Side-chain swaps in a nanobody against a Levybacteria CARD domain-containing protein

A lone histidine stood among the leucines and charged residues of a mostly helical site on the target, a CARD domain-containing protein from Candidatus Levybacteria. A nanobody directed at this site was varied by one or two swaps at a time. All structures and binding effects described here were predicted by computation, and none was measured.

Target sequence: MLKHFYSYIVETESIEIELANLDLSEKEKEHLLRLVDSNINHSVVDTILSELCEEDKKEFLKHIKNKNQEKSWKMLYSKIQNAEEKIKKAAEDVKKEILEDIRALKKAK

Starting nanobody: QVQLQESGGGLVQPGGSLRLSCAASGSGVRPRSVGWYRQPPGKQREWVATIIGDDFIKYADSVKGRFAISRDNAKNTVYLQMNDLKPEDTAVYYCNAERFGRESWGQGTQVTVSS

Predicted structure:
């Protein structure tokens, strides 16, 4: 899993544990972890961008490209009401979908 | 709840090919994972292949190298290309998806491989 500005408030260990219990090759496990990371990141970023005006979108994307966690959070706290709660919700919605994927893989025997 | 409809089954000679389709409809959300299963005559239903998202794909050992699963998101359809068919592939083929904690099965399509 890649480290993102939101990593300290989004829990993914439960997903990693569930994937470790599946009959998967190392290549398949890596592929699924990339899928999990990509889906969470996409959902979180989409949620943030939906709350920002065009000028702020450009600034925010610059902060994440530069991996500037402090500036990212300063902007989110000033521009988005309940930013942490919204980010956690976006991540949790994706985690529910990933759990459905895991159930499908458990049946794939 | 997602509704699933299989099509493309039929009678084919050994060594032949068929392409099955699983069309999804209902709810506004496309299922992320779709699995193909089959039930041979007098036997339990068995897993064949699963696709998750666009490109995570897993096959049962018995069909690896002969079957290929794919999806067309614009048509909301998952395909199972079956090549080099054998008599033991004879079964009713079902697609399966899960959405919002609810599992959906299609009604099945018959594949018969016979001389």

Residues were numbered sequentially along each chain, without an antibody numbering scheme. Every swap was in the binder, and each design was built on and compared with the current lead, initially the starting nanobody.

The first design, F56->Y with R99->H, was predicted to be far worse than the current lead. In CDR2, F56 had rested against target E28, H31, L32 and L105, while R99 in CDR3 had formed salt bridges with target E97 and E100. No reliable pose emerged. A hydroxyl may have been unwelcome beside the leucines, but the two effects could not be separated.

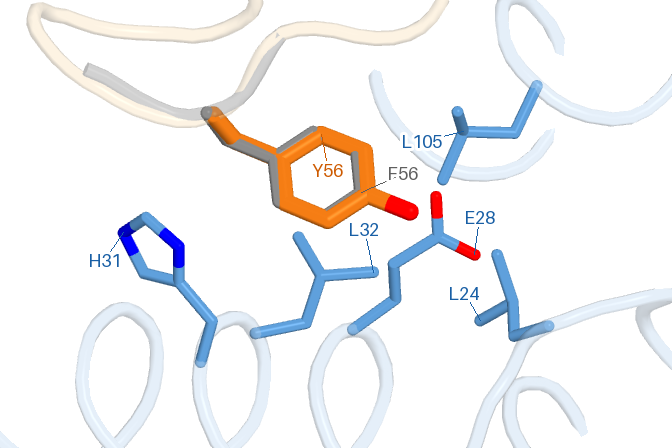
F56->Y is overlaid on the earlier pose near target H31, L32 and L105, with the old side chain gray, the new one orange and target residues blue. Only one of the repeated predictions is pictured each time, with dashes for its possible hydrogen bonds; the description keeps to bonds found in a majority of the models.

For I52->W with D55->R, both in CDR2, the computed verdict was a severely impaired binder. I52 had touched target D101 and L105, and D55 had hydrogen-bonded to target H31. The variant could not be placed with confidence, perhaps because of added bulk, reversed charge or both.

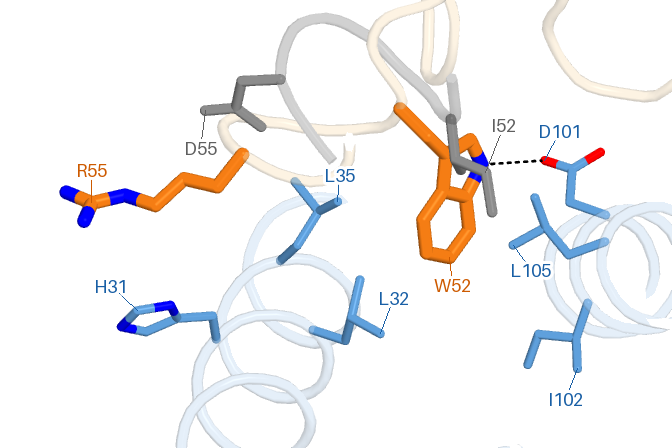
I52->W and D55->R are shown with target H31, D101 and L105.

R32->F with F100->A was a large predicted setback and left the pose uncertain. In CDR1, R32 had made a hydrogen bond to target N39 and a salt bridge to target D101, neither of which a phenyl ring could supply. F100 in CDR3 had bonded to target E100 through backbone atoms, which alanine could in principle still do.

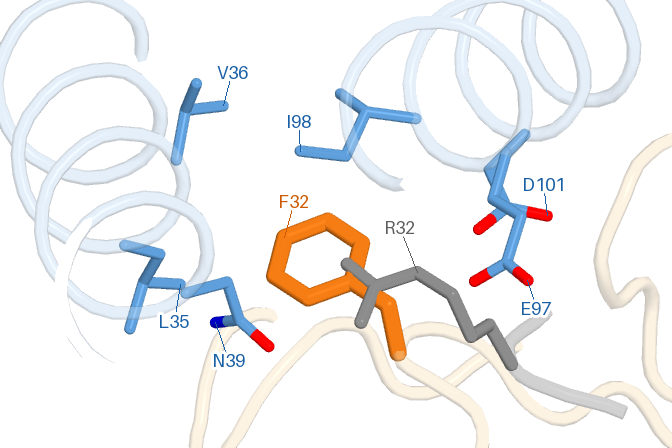
R32->F is shown with target N39, E97 and D101.

I52->L with F56->M was modelled as far worse than the current lead, with no dependable pose. Both original residues had touched target L105, and both replacements remained hydrophobic, suggesting that shape mattered at one or both positions.

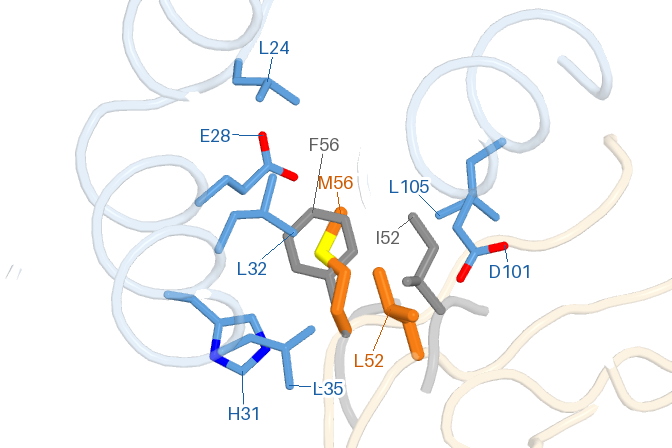
I52->L and F56->M are shown with target H31, L32, D101 and L105.

For V29->S with R99->E, the predicted verdict was an equivalent binder, and the current lead stayed. Position 29 in CDR1 had no stable target contact in either form. Reversing the charge at binder position 99 reduced two salt bridges to a glancing contact with target E100, so those bridges apparently contributed little.

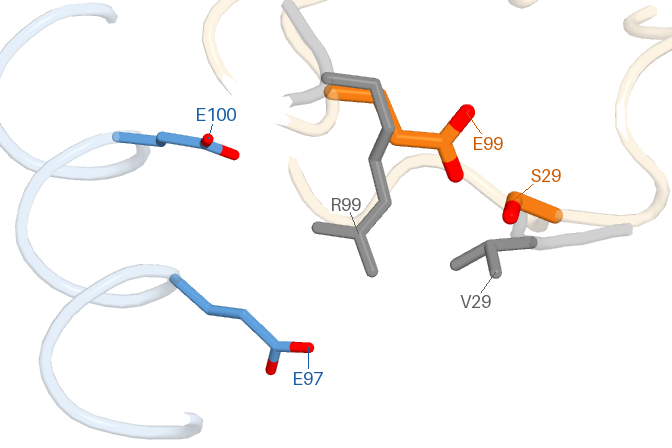
V29->S and R99->E are shown with target E97 and E100.

G53->L with F100->N was a predicted improvement and became the current lead. Where glycine had made no lasting contact, L53 in CDR2 reached target L32, L35 and D101. N100 preserved the backbone hydrogen bond to target E100, although CDR3 lost salt bridges to target E100 and R103. Covering the two leucines plausibly helped, but this pair alone could not assign the credit.

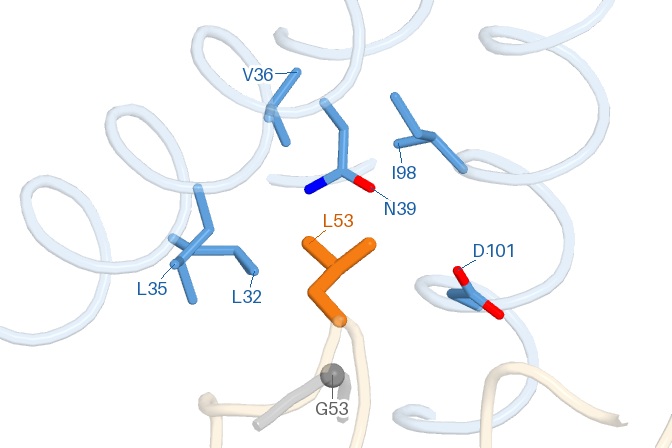
G53->L is shown with target L32, L35 and D101.

K58->M was computed to be far worse than the current lead and yielded no trustworthy pose. This CDR2 lysine had paired with target E28 while lying against target L105. Methionine offered a similarly long chain without the charge, which pointed to the salt bridge as the important loss.

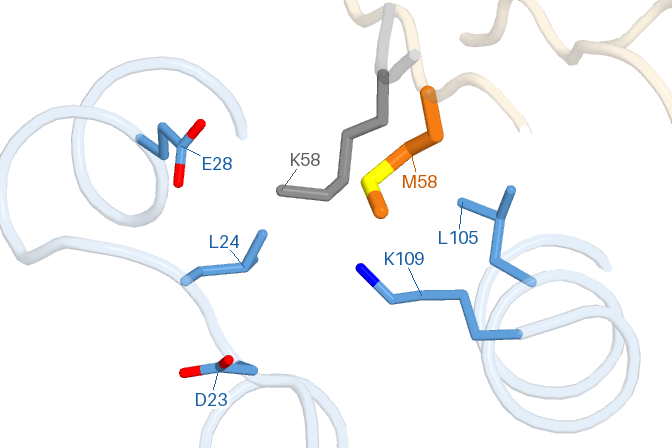
K58->M is shown with target L24, E28 and L105.

For S33->D in CDR1, the modelled verdict was an equivalent binder, and the swap was not kept. Serine had only grazed target D101 and A104. Aspartate pressed against both, but brought its negative charge close to that of D101, so closer packing and repulsion may have cancelled.

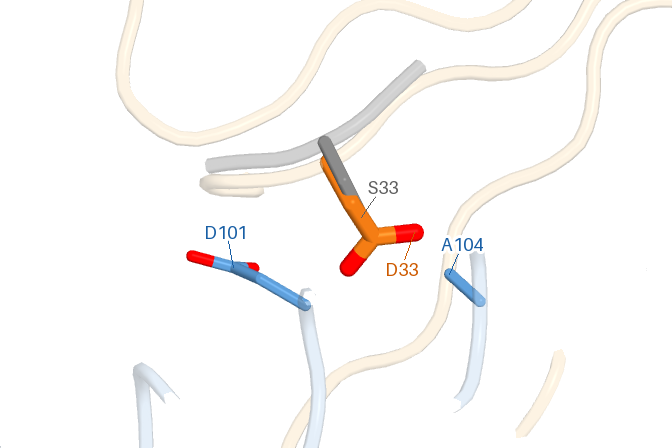
S33->D is shown with target D101 and A104.

R32->S with D54->E was an expected improvement, and both swaps were carried forward. Serine replaced the arginine's salt bridges to target E97 and D101 with a hydrogen bond to D101. In CDR2, where D54 had made no steady contact, the longer E54 took over the arginine's bond to target N39. Binder L53 also gained contact with target V36 and N39, possibly using space the arginine had vacated.

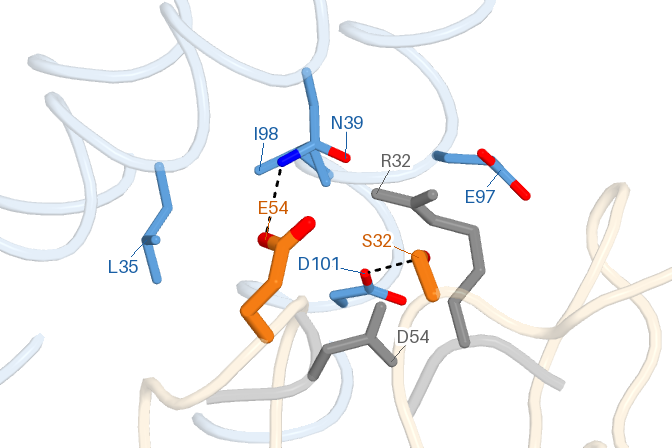
R32->S and D54->E are shown with target N39, E97 and D101.

L53->M with F56->S was predicted to fall far below the current lead, and its placement was unresolved. L53 had covered target L35, V36, N39 and I98, and F56 had covered target L24, E28, H31 and L32. Serine could hardly replace the ring's broad surface, though methionine may also have fitted poorly.

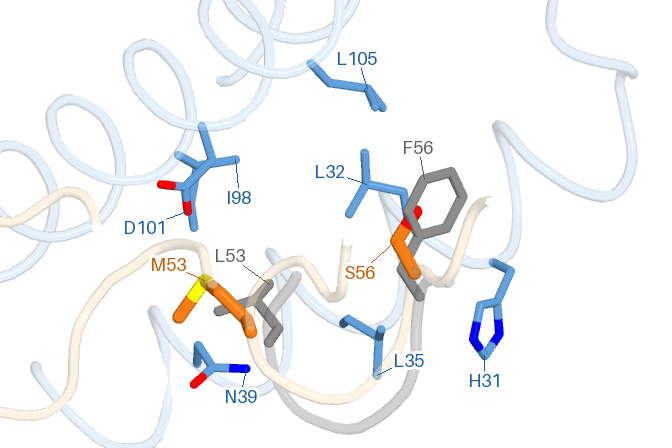
L53->M and F56->S are overlaid on the earlier pose near target H31, L32, L35 and I98.

For the reversion L53->G, the computed verdict was a greatly impaired binder. Contacts with target L35, V36, N39 and I98 vanished, and neighbouring binder E54 lost its hydrogen bond to N39. This single swap isolated the leucine's value, which probably lay in filling a largely hydrophobic patch and perhaps in steadying the loop.

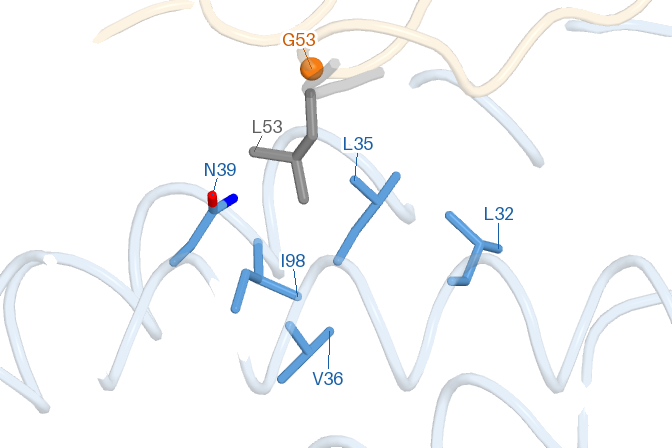
L53->G is shown with target L35, V36, N39 and I98.

D55->E with G101->L was a major modelled setback. The longer acid lay against target L35 and gave up the hydrogen bond to target H31, while binder L53 lost contact with target V36 and N39. In CDR3, L101 kept the backbone bond to target E100 and added packing there. The losses suggested a disturbed CDR2, although neither swap was tested alone.

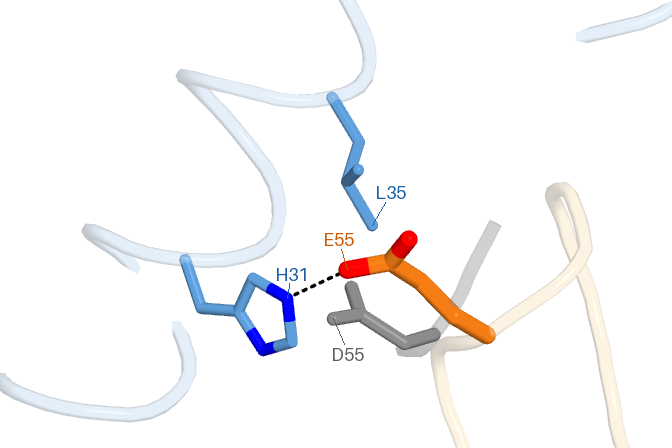
D55->E is shown with target H31 and L35.

E98->V in CDR3 was predicted to be better than the current lead and replaced it. Both side chains merely brushed target E100, D101 and A104, so the contacts did not explain the gain. Removing a negative charge near two target acids was one possible reason.

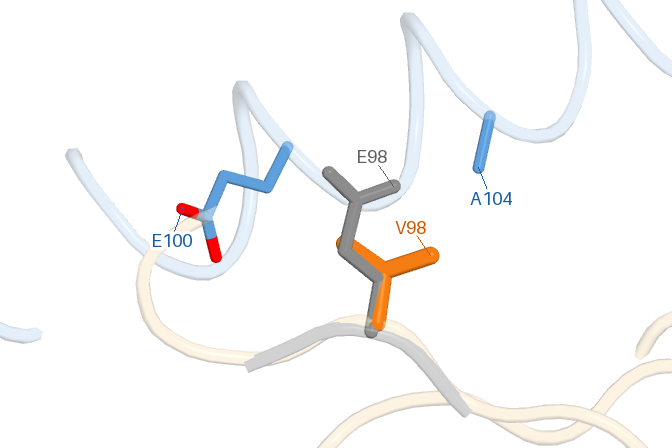
E98->V is shown with target E100 and A104.

For I52->F, the predicted verdict was a much poorer binder. Isoleucine had touched only target D101, whereas the ring also reached target L32, I102 and L105. However, binder S33 lost a hydrogen bond it had by then formed with D101, and framework W47 lost contact with target L105. The larger residue seemed to gain contacts at its neighbours' expense.

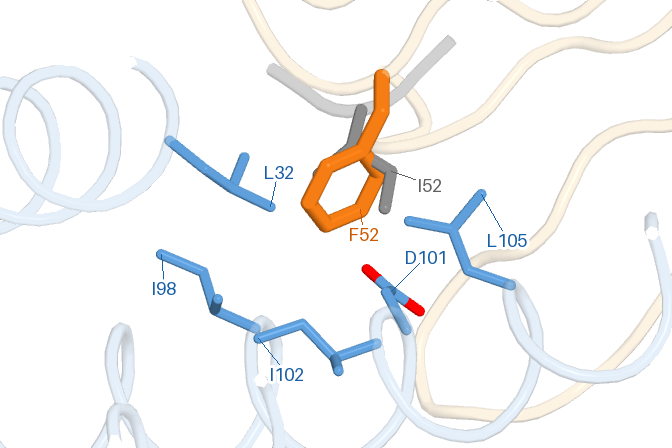
I52->F is shown with target L32, D101, I102 and L105.

L53->D with K58->R was a severe computed setback, with no credible pose. Aspartate introduced a charge where leucine had met target L35, V36 and I98, which was probably costly. Arginine retained the positive charge that had paired with target E28, but whether its larger head fitted remained unknown.

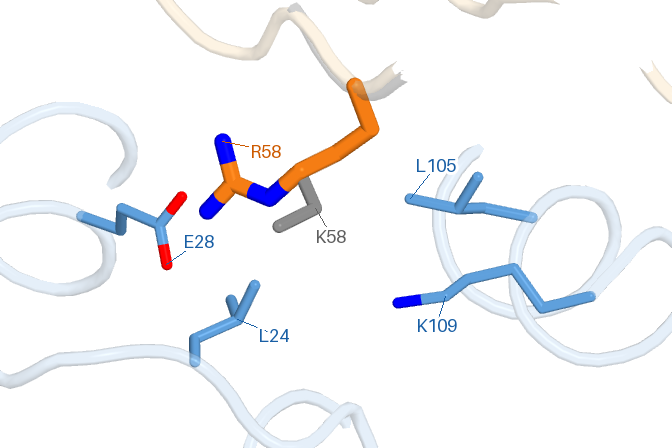
K58->R is overlaid on the earlier pose near target L24, E28, L105 and K109.

The reversion S32->R was modelled as worse than the current lead. In place of serine's hydrogen bond to target D101, arginine restored salt bridges to target E97 and D101 and a bond to target N39. Binder S33, however, lost its hold on D101, suggesting that two small hydroxyl side chains suited this acid better than one long cation.

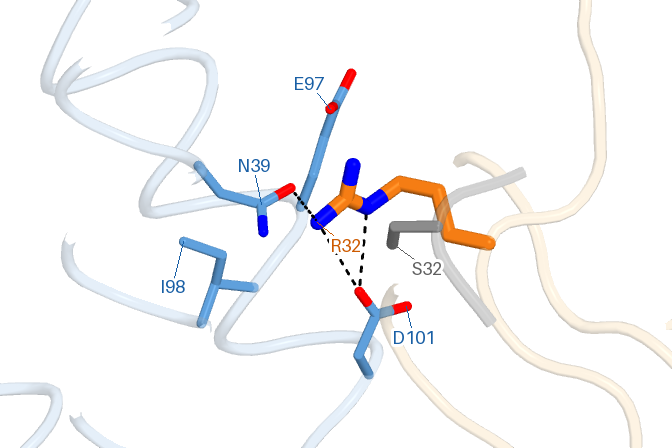
S32->R is shown with target N39, E97 and D101.

For S33->D with L53->S, the computed verdict was a badly impaired binder whose pose stayed in doubt. Aspartate could not donate serine's hydrogen bond to target D101, and serine at binder position 53 was small and polar for the patch around target L35. Since S33->D had been tolerated in an earlier lead, losing the leucine was the likelier cause.

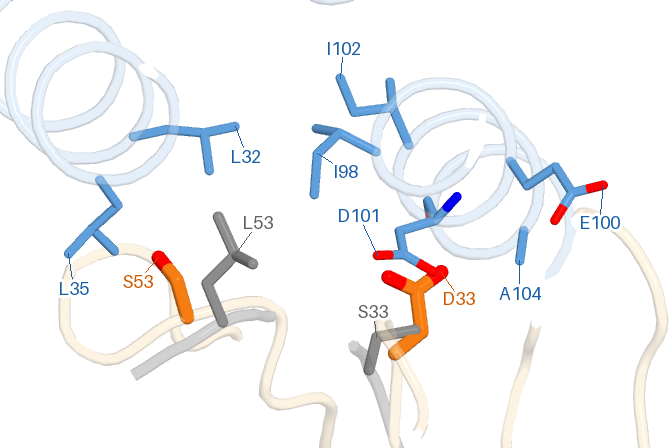
S33->D and L53->S are overlaid on the earlier pose near target L35, I98 and D101.

T50->Y with V98->Y was a large expected setback. In CDR2, Y50 added target A108 to the threonine's contact with target L105. Y98 went beyond valine's faint contacts, packing against target A104 and K107 and hydrogen-bonding to the latter. Yet framework Y37 lost target A108, and framework W47 lost target L105 and K109, as though one or both new rings had displaced them.

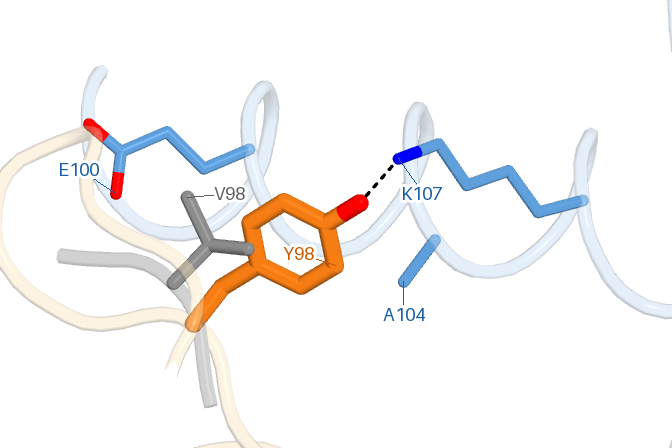
V98->Y is shown with target E100, A104 and K107.

F56->V was predicted to be far worse than the current lead and gave no convincing pose. Valine was hydrophobic but presumably too short to span target L24, E28, H31 and L32 as the ring had. This agreed with the poor outcomes of the paired designs carrying tyrosine, methionine or serine there.

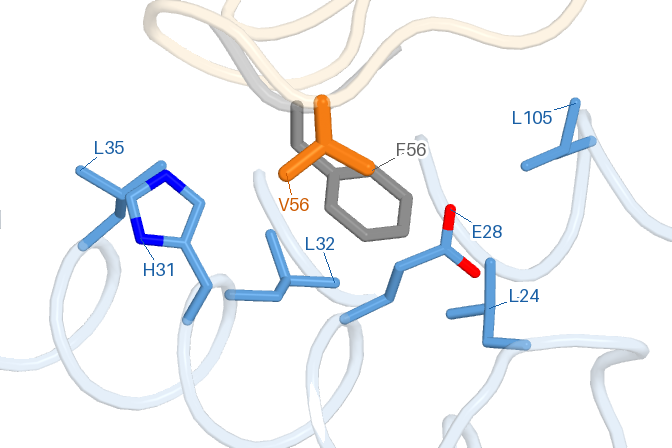
F56->V is shown with target L24, E28, H31 and L32.

The best design overall carried R32->S, G53->L, D54->E, E98->V and F100->N. It was predicted to be far better than the starting nanobody, and its interface was modelled with confidence.

Final nanobody: QVQLQESGGGLVQPGGSLRLSCAASGSGVRPSSVGWYRQPPGKQREWVATIILEDFIKYADSVKGRFAISRDNAKNTVYLQMNDLKPEDTAVYYCNAVRNGRESWGQGTQVTVSS

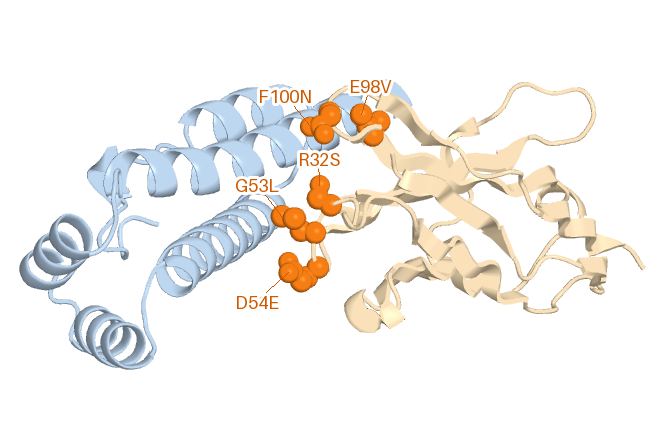
The whole final complex is shown with the target pale blue, the binder pale orange and the side chains that differ from the start as orange spheres.

Taken together, the predictions favored an interface carried by CDR2: leucine at binder position 53 against target L35, V36 and I98, phenylalanine at 56 beside target H31 and L32, and lysine at 58 paired with target E28. Around this core they favored serine at 32 facing target D101, isoleucine at 52 and valine at 98. With less certainty, because the swaps came in pairs, they favored binder E54 and D55 as hydrogen-bond partners for target N39 and H31. Framework Y37 and W47 covered the target's C-terminal end, and CDR3 held target E100 through backbone bonds, while the charge at binder position 99 seemed dispensable.

The predictions disfavored shrinking the side chains at binder positions 53 and 56, removing the charge at 58, and placing aromatic rings at 52 or at 50 and 98 together. Extra contacts did not help when they came with the loss of the neighbouring serine bond to target D101 or of the framework's packing.